The binder is aimed at a mostly helical surface of a bacterial glutathione S-transferase (from Pseudomonadota), a member of an enzyme family best known for attaching glutathione to other molecules. The surface mixes greasy and aromatic side chains with several arginines, so it offers both nonpolar packing and places for negative charge. Structures and outcomes alike were computed, not measured, so every effect on binding described here is a prediction.

Target sequence: MARIGAPPAARDDVVHAVHERIAFCWAHMDSRLSPGSYLLGDALTVLDLYVTVVSRFGPWRARFCEVAPRMAPVVRRVDNEPRLQAFWRERFALE

Starting binder, a minibinder of 80 residues: MLESRFSEFSYEELIREAGFRERFAEFVGVEQSWADILRRQRLGEAQREKAEELLRQLREISAFMERLLDAAERARRRAS

Computed backbone of the complex, before any changes:
């Protein structure tokens, strides 16, 4: 159902434009990295946590992995880190 | 099975998830904490420069997401 006071197509265009701008930013960030096991090398840093959380939002994790192939293995590794499983479940009940 | 369920939801559905917006705002809203924590980690000079650049890029991404979430919430309230 269309929202009151605004045409649905205009809102969809705005969401799409923001979504693609975010994907472009991820791709640019990815192109400037040479990760090891983690973003800055072999040690987990706070940046790995930040990217892992924020990449779950728009444009969704699947799109993130498409545009950021170097960072994708890192976020998957952090997703599965045993020390963080309680935190992920508590903070993001989507897993 | 344990893969993220984010790709299975529309963006609007994810915004409507209970507690999602609150957890997002809490997580990104402590950015000064993130910068302070990063400064305490043992990094070489080149790694530190790259880390600071990455943190700036993450801020930009989070700001776009925050604006989108705000716009969607305002539209939802008007539709109610």
């Amino acid at each position: 159902m269309a929202r009151i006071g605004a045409p649905p197509a205009a809102r969809d265009d705005v969401v799409h434009a923001v979504h693609e701008r975010i994907a472009f930013c991820w791709a640019h960030m990815d192109s400037r990295l040479s990760p090891g096991s983690y973003l800055l090398g072999d040690a987990l840093t706070v940046l790995d946590l930040y990217v892992t959380v924020v990449s779950r939002f728009g444009p969704w994790r699947a799109r993130f992995c498409e545009v950021a192939p170097r960072m994708a293995p890192v976020v998957r590794r952090v997703d599965n880190e045993p020390r963080l499983q309680a935190f992920w479940r508590e903070r993001f009940a989507l897993e | 099975m344990l893969e993220s369920r984010f790709s299975e939801f529309s963006y609007e559905e994810l915004i409507r998830e209970a507690g999602f917006r609150e957890r997002f705002a809490e997580f990104v809203g402590v950015e000064q904490s993130w910068a302070d924590i990063l400064r305490r980690q043992r990094l070489g000079e080149a790694q530190r420069e790259k880390a600071e650049e990455l943190l700036r890029q993450l801020r930009e991404i989070s700001a776009f997401m925050e604006r989108l979430l705000d716009a969607a919430e305002r539209a939802r309230r008007r539709a109610s």

On the target, the nonpolar part of this surface includes Val18, Ile22, Met29, Leu47, Val54, Phe57 and Trp60, while Arg21, Arg32 and Arg91 supply positive charge. The starting binder had no reliably predicted placement on it. It served as the first current lead, and each step below was compared with the current lead of the moment.

Step 1

Lys50Leu, Glu53Arg and Ala75His, all in the binder's helix 4, were made together, and the variant ranked worse than the current lead. The substitutions removed one positive charge, reversed a negative one and added a bulkier ring. Neither design had a dependable placement, so contacts cannot explain the result. The starting binder was kept.

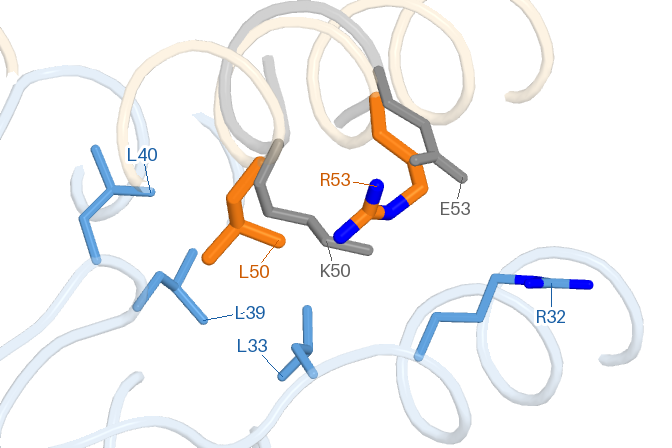
Close-up of Lys50Leu and Glu53Arg, with the old side chains in gray, the new ones in orange and the target's Arg32, Leu33, Leu39 and Leu40 in blue. The close-ups each come from a single predicted structure, whose polar contacts are dashed; the discussion ignores those that don't recur across predictions.

Step 2

The next set combined Ser4Gly in helix 1, Phe27Ile in helix 3 and Leu58Glu in helix 4. It was predicted to be deleterious and was not carried forward. Phe27Ile gave up an aromatic ring, and Leu58Glu put a charge where there had been a greasy side chain. Again no trustworthy interface was available before or after, so the cause stays open.

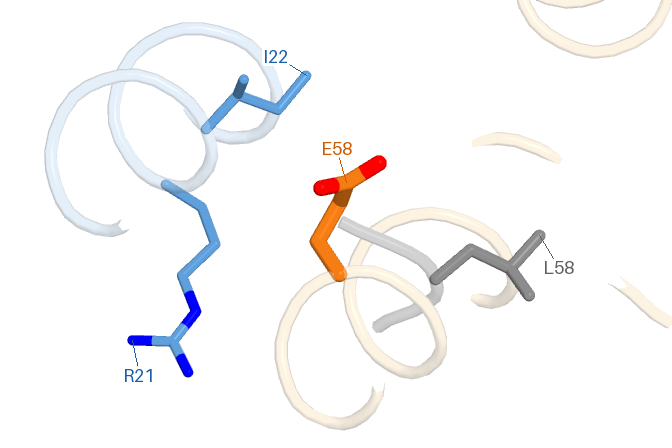
Close-up of Leu58Glu near the target's Arg21 and Ile22, with the old binder laid onto the new pose.

Step 3

Gln41Ser in a loop was joined by Lys50Arg and Ala79Val in helix 4, and this variant is expected to be a weaker binder than the current lead, which stayed unchanged. Lys50Arg was a mild change that preserved the positive charge. With no settled placement for either design, the drop cannot be assigned to any of the three.

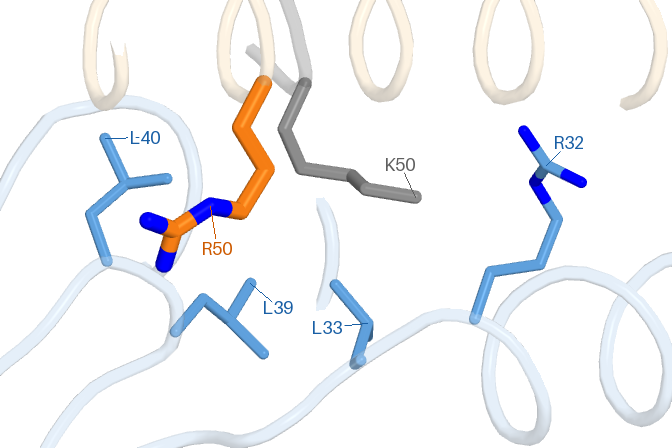
Close-up of Lys50Arg, with the target's Arg32, Leu33, Leu39 and Leu40.

Step 4

Leu43Phe in a loop, Glu60Asn in helix 4 and Arg78Ala near the binder's end came next. The trio ranked worse, and the starting binder remained the lead. Leu43Phe enlarged a nonpolar side chain, while Glu60Asn and Arg78Ala each removed a charge. The modelled contacts were too uncertain to say which mattered.

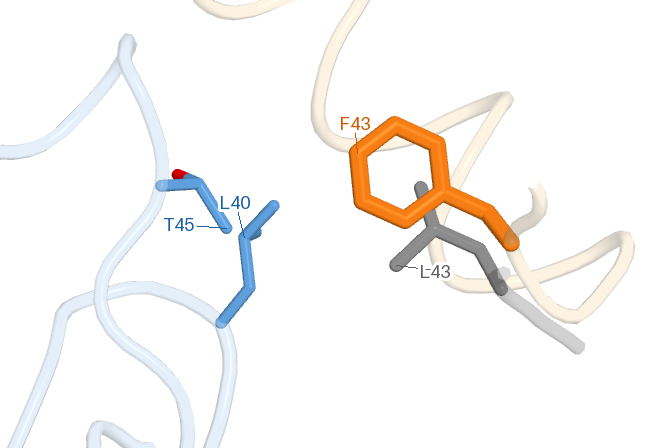
Close-up of Leu43Phe, with the target's Leu40 and Thr45.

Step 5

Gln57Tyr, Met65Ile and Arg78Ala, all in helix 4, were predicted to be beneficial together, and the variant became the current lead. Tyr57 hydrogen-bonded to the target's His28 and packed on His28, Met29 and Arg32, while Ile65 packed on Phe57. Ala78 made no lasting contact. The aromatic ring of Tyr57 probably suited this patch better than glutamine, but the old contacts were unknown and no substitution was tested alone.

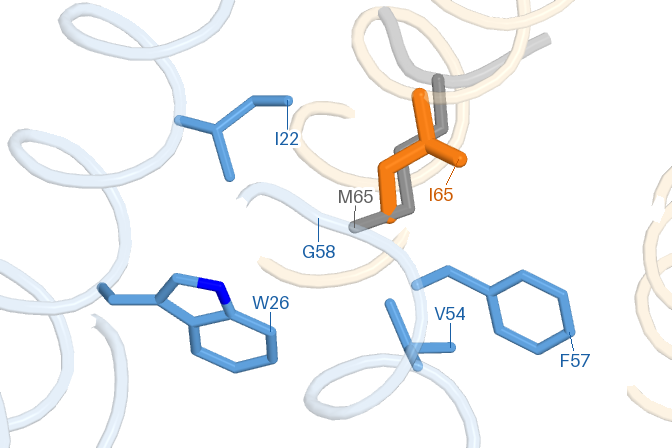
Close-up of Met65Ile, with the target's Ile22, Trp26, Val54, Phe57 and Gly58.

Step 6

Phe6Trp in helix 1 and Lys50Arg in helix 4 were made on that design. The pair ranked better and was carried forward. Phe6 had packed on the target's Arg56 and Phe92, with its own backbone hydrogen-bonded to Arg56. Trp6 also reached Phe57 and Leu94, and its side chain hydrogen-bonded to the backbone of Phe92. At position 50, the hydrogen bond to the backbone of Arg32 survived, and packing extended from Leu40 to Leu33. Tryptophan's larger aromatic surface may have helped, though the two effects cannot be separated.

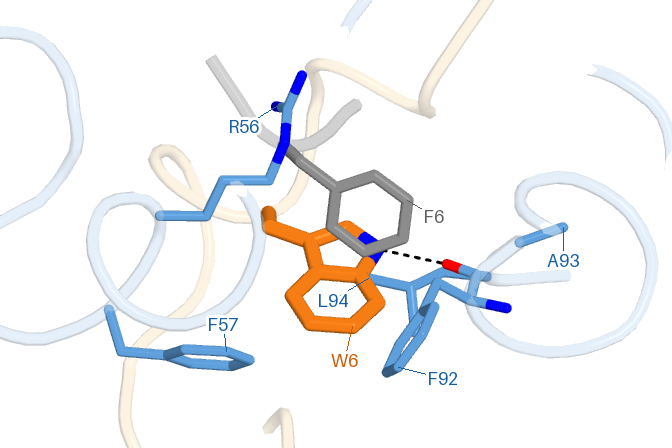
Close-up of Phe6Trp, with the target's Arg56, Phe57, Phe92, Ala93 and Leu94.

Step 7

With Tyr11Pro in helix 2 and Leu38Ile in helix 3, the binder is expected to be much weaker, and the current lead stood. Tyr11 had packed on the target's Val15, His19 and Trp60 and hydrogen-bonded to His19 and to the backbone of Gly58. Leu38 had packed on Val46 and Leu47. The variant had no dependable placement. Proline lacks tyrosine's ring and hydroxyl, which may explain part of the loss.

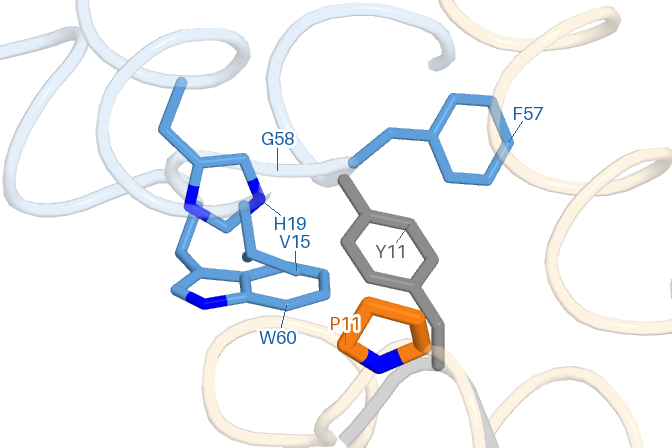
Close-up of Tyr11Pro, with the target's Val15, His19, Phe57, Gly58 and Trp60.

Step 8

Leu2Ala near the start of the chain, Ser7Asn in helix 1 and Ile61Leu in helix 4 were tried together and ranked far worse, so none was kept. In the current lead, Leu2 packed on the target's Arg56, Ser7 made only slight contact with Trp60, and Ile61 packed on Ile22, Cys25 and Trp26. The new design lost its predictable placement. Leu2Ala reduced nonpolar bulk, but the data do not show which substitution was responsible.

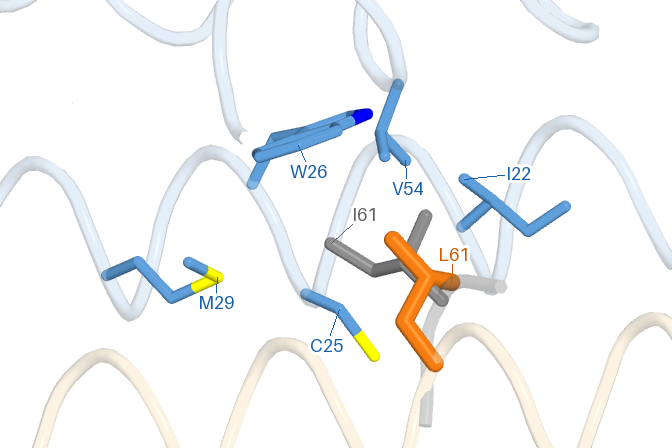
Close-up of Ile61Leu, with the target's Ile22, Cys25, Trp26, Met29 and Val54.

Step 9

Met1Pro and Tyr11Pro were predicted to be strongly deleterious as a pair, and the lead was unchanged. Residue 1 had no stable contact before or after. Position 11 lost its packing on the target's Val15, His19 and Trp60 along with both hydrogen bonds, and Pro11 put nothing in their place. The missing aromatic, polar side chain is the likelier reason, although Met1Pro was not tested separately.

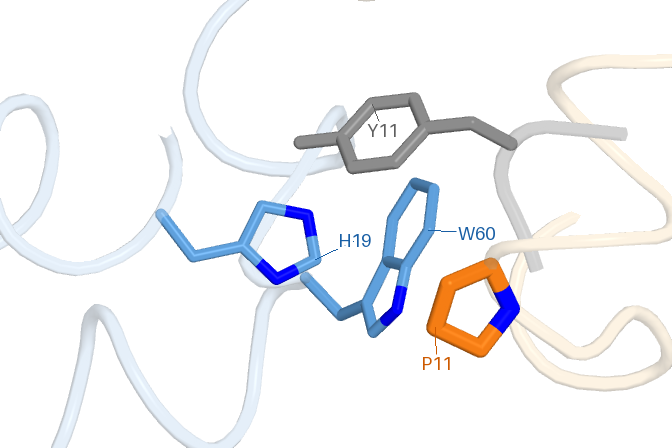
Close-up of Tyr11Pro near the target's His19 and Trp60, with the old binder laid onto the new pose.

Step 10

Leu38Ile in helix 3 and Leu54Met in helix 4 ranked better together and formed the new current lead. Ile38 kept its packing on the target's Val46 but lost Leu47. Met54 held Met29, Leu33 and Leu47 and added Arg32. Elsewhere, Glu53 lost its packing on Arg32, and Leu55 lost Leu47. Methionine's longer nonpolar side chain may account for the gain, but the contact changes were mixed.

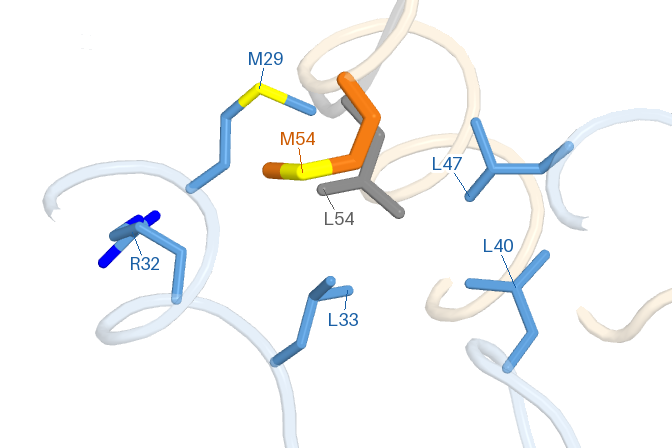
Close-up of Leu54Met, with the target's Met29, Arg32, Leu33, Leu40 and Leu47.

Step 11

Tyr11Pro returned, this time with Ile15Leu, also in helix 2. The variant is expected to be a weaker binder and was set aside. Tyr11 had packed on the target's His19 and Trp60 and hydrogen-bonded to His19 and to the backbone of Phe57; Pro11 retained only the packing on Trp60. Residue 15 made no stable contact in either design. The lost hydrogen bonds offer a plausible reason.

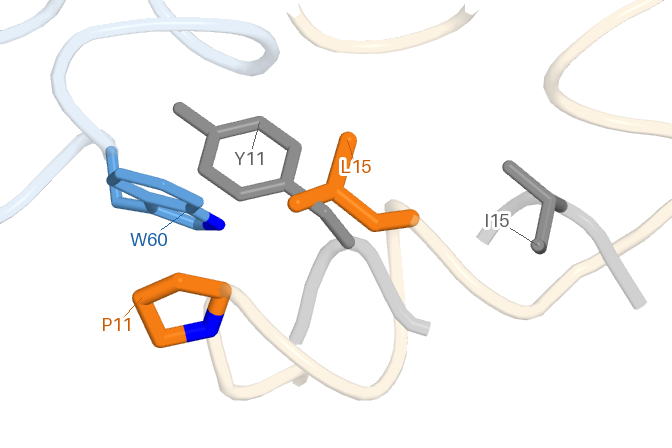
Close-up of Tyr11Pro and Ile15Leu near the target's Trp60, with the old binder laid onto the new pose.

Step 12

Ile15Leu in helix 2, Ile37Ala in helix 3 and Phe64Leu in helix 4 were predicted to be beneficial as a set, and all three were carried forward. Leu64 still packed on the target's Val18, Arg21 and Ile22, Leu15 made slight contact with Val15, and Ala37 had less contact with Val46 than isoleucine. The binder shifted: Glu31 gained a hydrogen bond and packing with Tyr50, while Tyr11 lost its hydrogen bonds. These mixed changes do not reveal which substitution helped.

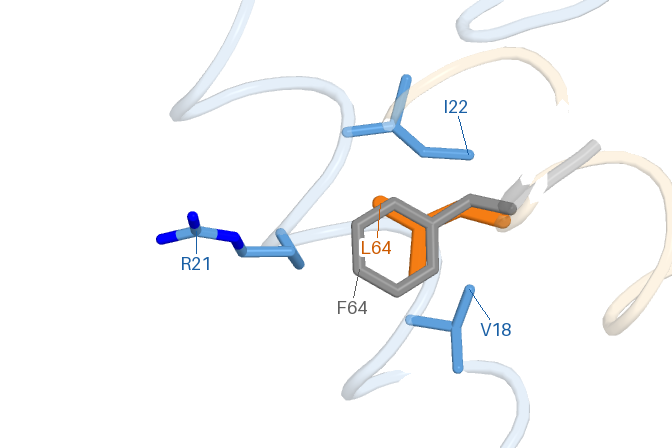
Close-up of Phe64Leu, with the target's Val18, Arg21 and Ile22.

Step 13

Glu8Gln in helix 1, Tyr11Pro in helix 2 and Glu66Leu in helix 4 ranked worse, leaving the lead in place. Tyr11 now packed only on the target's Val15, and Pro11 packed on Trp60 instead. Residues 8 and 66 had no lasting contact before or after. Phe27 and Trp34 both lost packing on Phe92, a loss of aromatic contact that may have contributed.

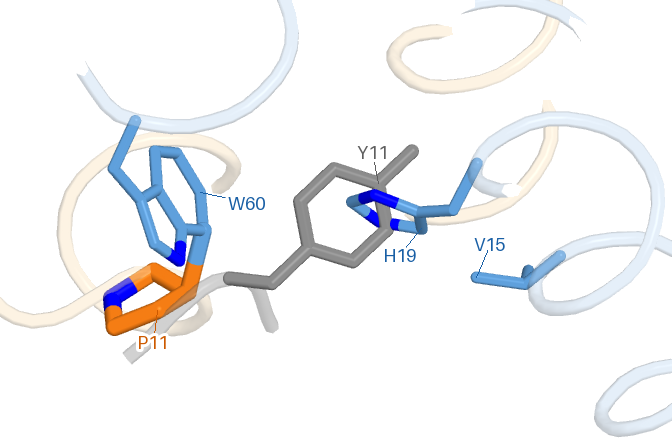
Close-up of Tyr11Pro, with the target's Val15, His19 and Trp60.

Step 14

Arg50Asp and Glu60Pro, both in helix 4, produced a variant that ranked far worse and was dropped. Arg50 had hydrogen-bonded to the backbone of the target's Arg32 and packed on Arg32 and Leu33; Asp50 only grazed Leu40. Glu60 had formed a salt bridge with Arg21 and packed on Cys25, of which Pro60 kept only a faint touch on Cys25. Loss of the charge pairing is a reasonable partial explanation, but the whole binder also shifted.

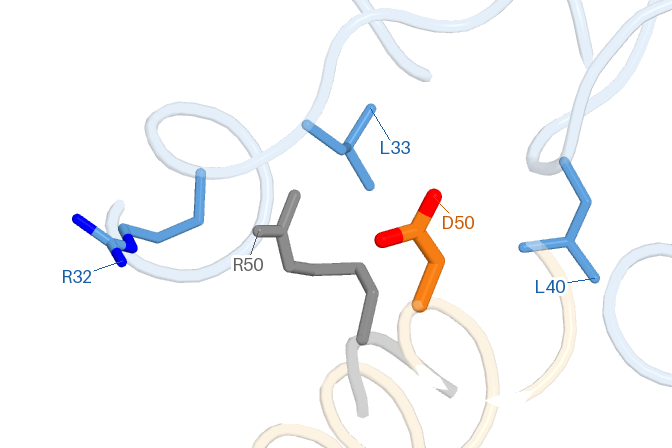
Close-up of Arg50Asp, with the target's Arg32, Leu33 and Leu40.

Step 15

Leu15Val in helix 2, Glu31Asn in helix 3 and Leu68Ile in helix 4 were predicted to be deleterious in combination, so the lead did not change. Val15 lost a slight contact with the target's Val15. Asn31 kept both the hydrogen bond and the packing with Tyr50, while Ile68 held Val18 but not Val15. As the binder shifted, Trp34 lost Val53, Phe87 and Phe92, and this reduced nonpolar packing may underlie the result.

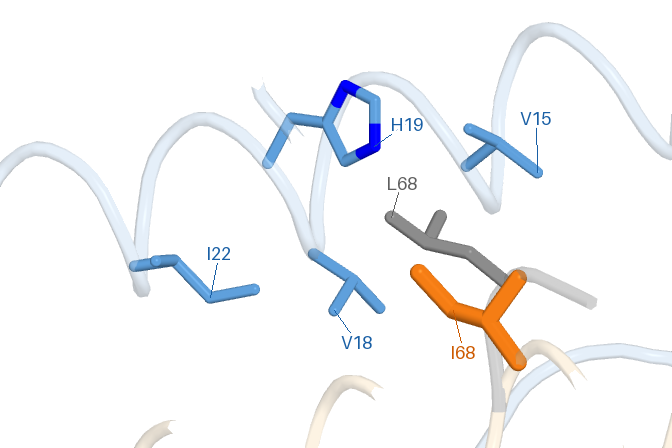
Close-up of Leu68Ile, with the target's Val15, Val18, His19 and Ile22.

Step 16

Phe24Leu in helix 3 was combined with Met54Phe and Glu60Gln in helix 4; the variant is expected to be a much weaker binder and was rejected. Leu24 still packed on the target's Phe57, and Phe54 kept Met29, Leu33 and Leu47. Gln60, however, lost the salt bridge with Arg21 and most of its contact with Cys25. Glutamine has no charge to pair with arginine, a likely contributor alongside a shift that cost Trp34 two contacts.

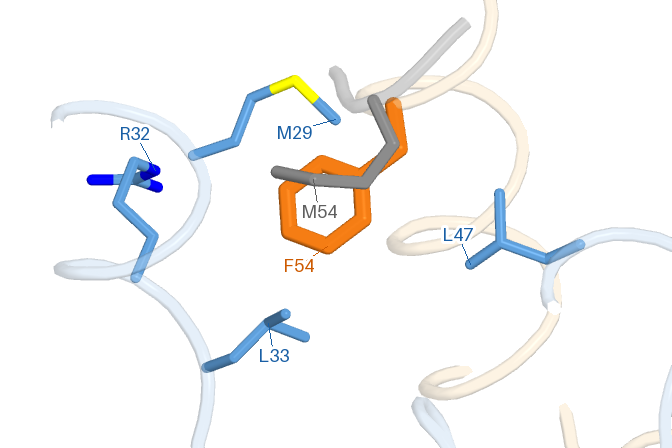
Close-up of Met54Phe, with the target's Met29, Arg32, Leu33 and Leu47.

Step 17

Glu31Tyr in helix 3, Glu53Lys and Ala71Gly in helix 4 ranked far worse together, and the lead was retained. Tyr31 still packed on the target's Tyr50 but lost the hydrogen bond. Glu53 had packed on Arg32 and formed a salt bridge with it; Lys53 made no stable contact. Residue 71 moved from a slight touch on Val15 to one on Arg11. Lysine and arginine carry like charges, which may explain part of the decline.

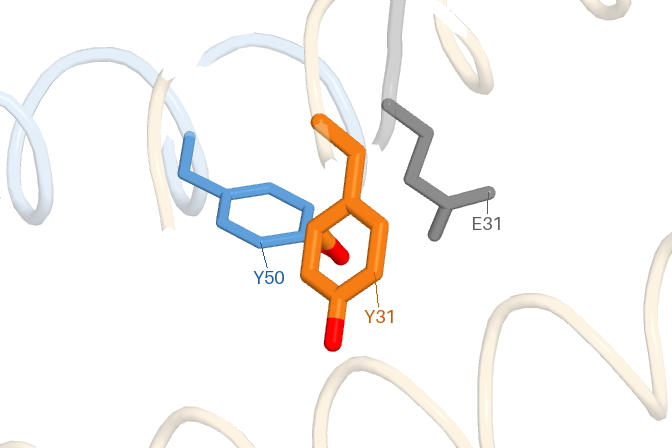
Close-up of Glu31Tyr, with the target's Tyr50.

The best design overall was the lead set in step 12, which ranked far better than the starting binder and had a confidently predicted interface.

Final binder: MLESRWSEFSYEELLREAGFRERFAEFVGVEQSWADAIRRQRLGEAQRERAEEMLRYLREISALIERLLDAAERARRAAS

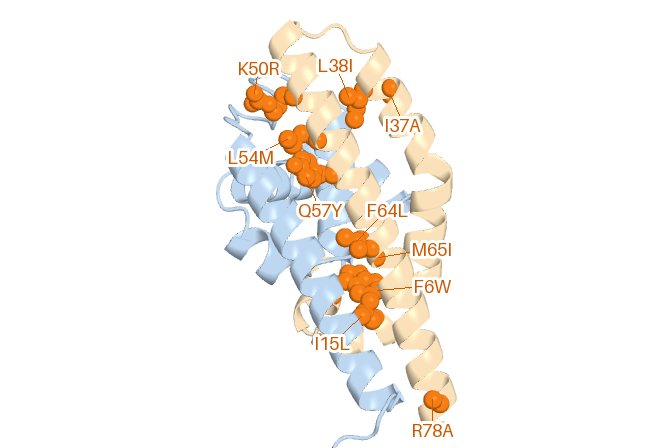
The whole final complex, with the target in pale blue, the binder in pale orange and the side chains that differ from the start as orange spheres.

What this target wants from a binder

The predictions favor a nonpolar core carried by helices 3 and 4. In the final model, Phe27 and Trp34 covered the target's aromatic and greasy patch around Tyr50, Val53 and Phe92, while Met54, Leu58, Ile61, Leu64 and Leu68 lined helix 4. Bulky nonpolar side chains suit these positions, but shape may matter: the sets containing Ile61Leu, Leu68Ile and Met54Phe all fell behind, with none tested alone.

Charge should be placed against the target's arginines. Glu60 paired with Arg21 and Glu53 with Arg32, and every set replacing either acid ranked worse. Arg50 is worth keeping for its hydrogen bond to the backbone of Arg32, despite the like charge nearby. Glu31 and Tyr57 added hydrogen bonds to Tyr50 and His28.

Proline at position 11 is best avoided, since all four sets containing it ranked worse, though always with a companion substitution. Trp6 arrived in a favorable pair but had no listed contact in the final interface, so its value is less certain.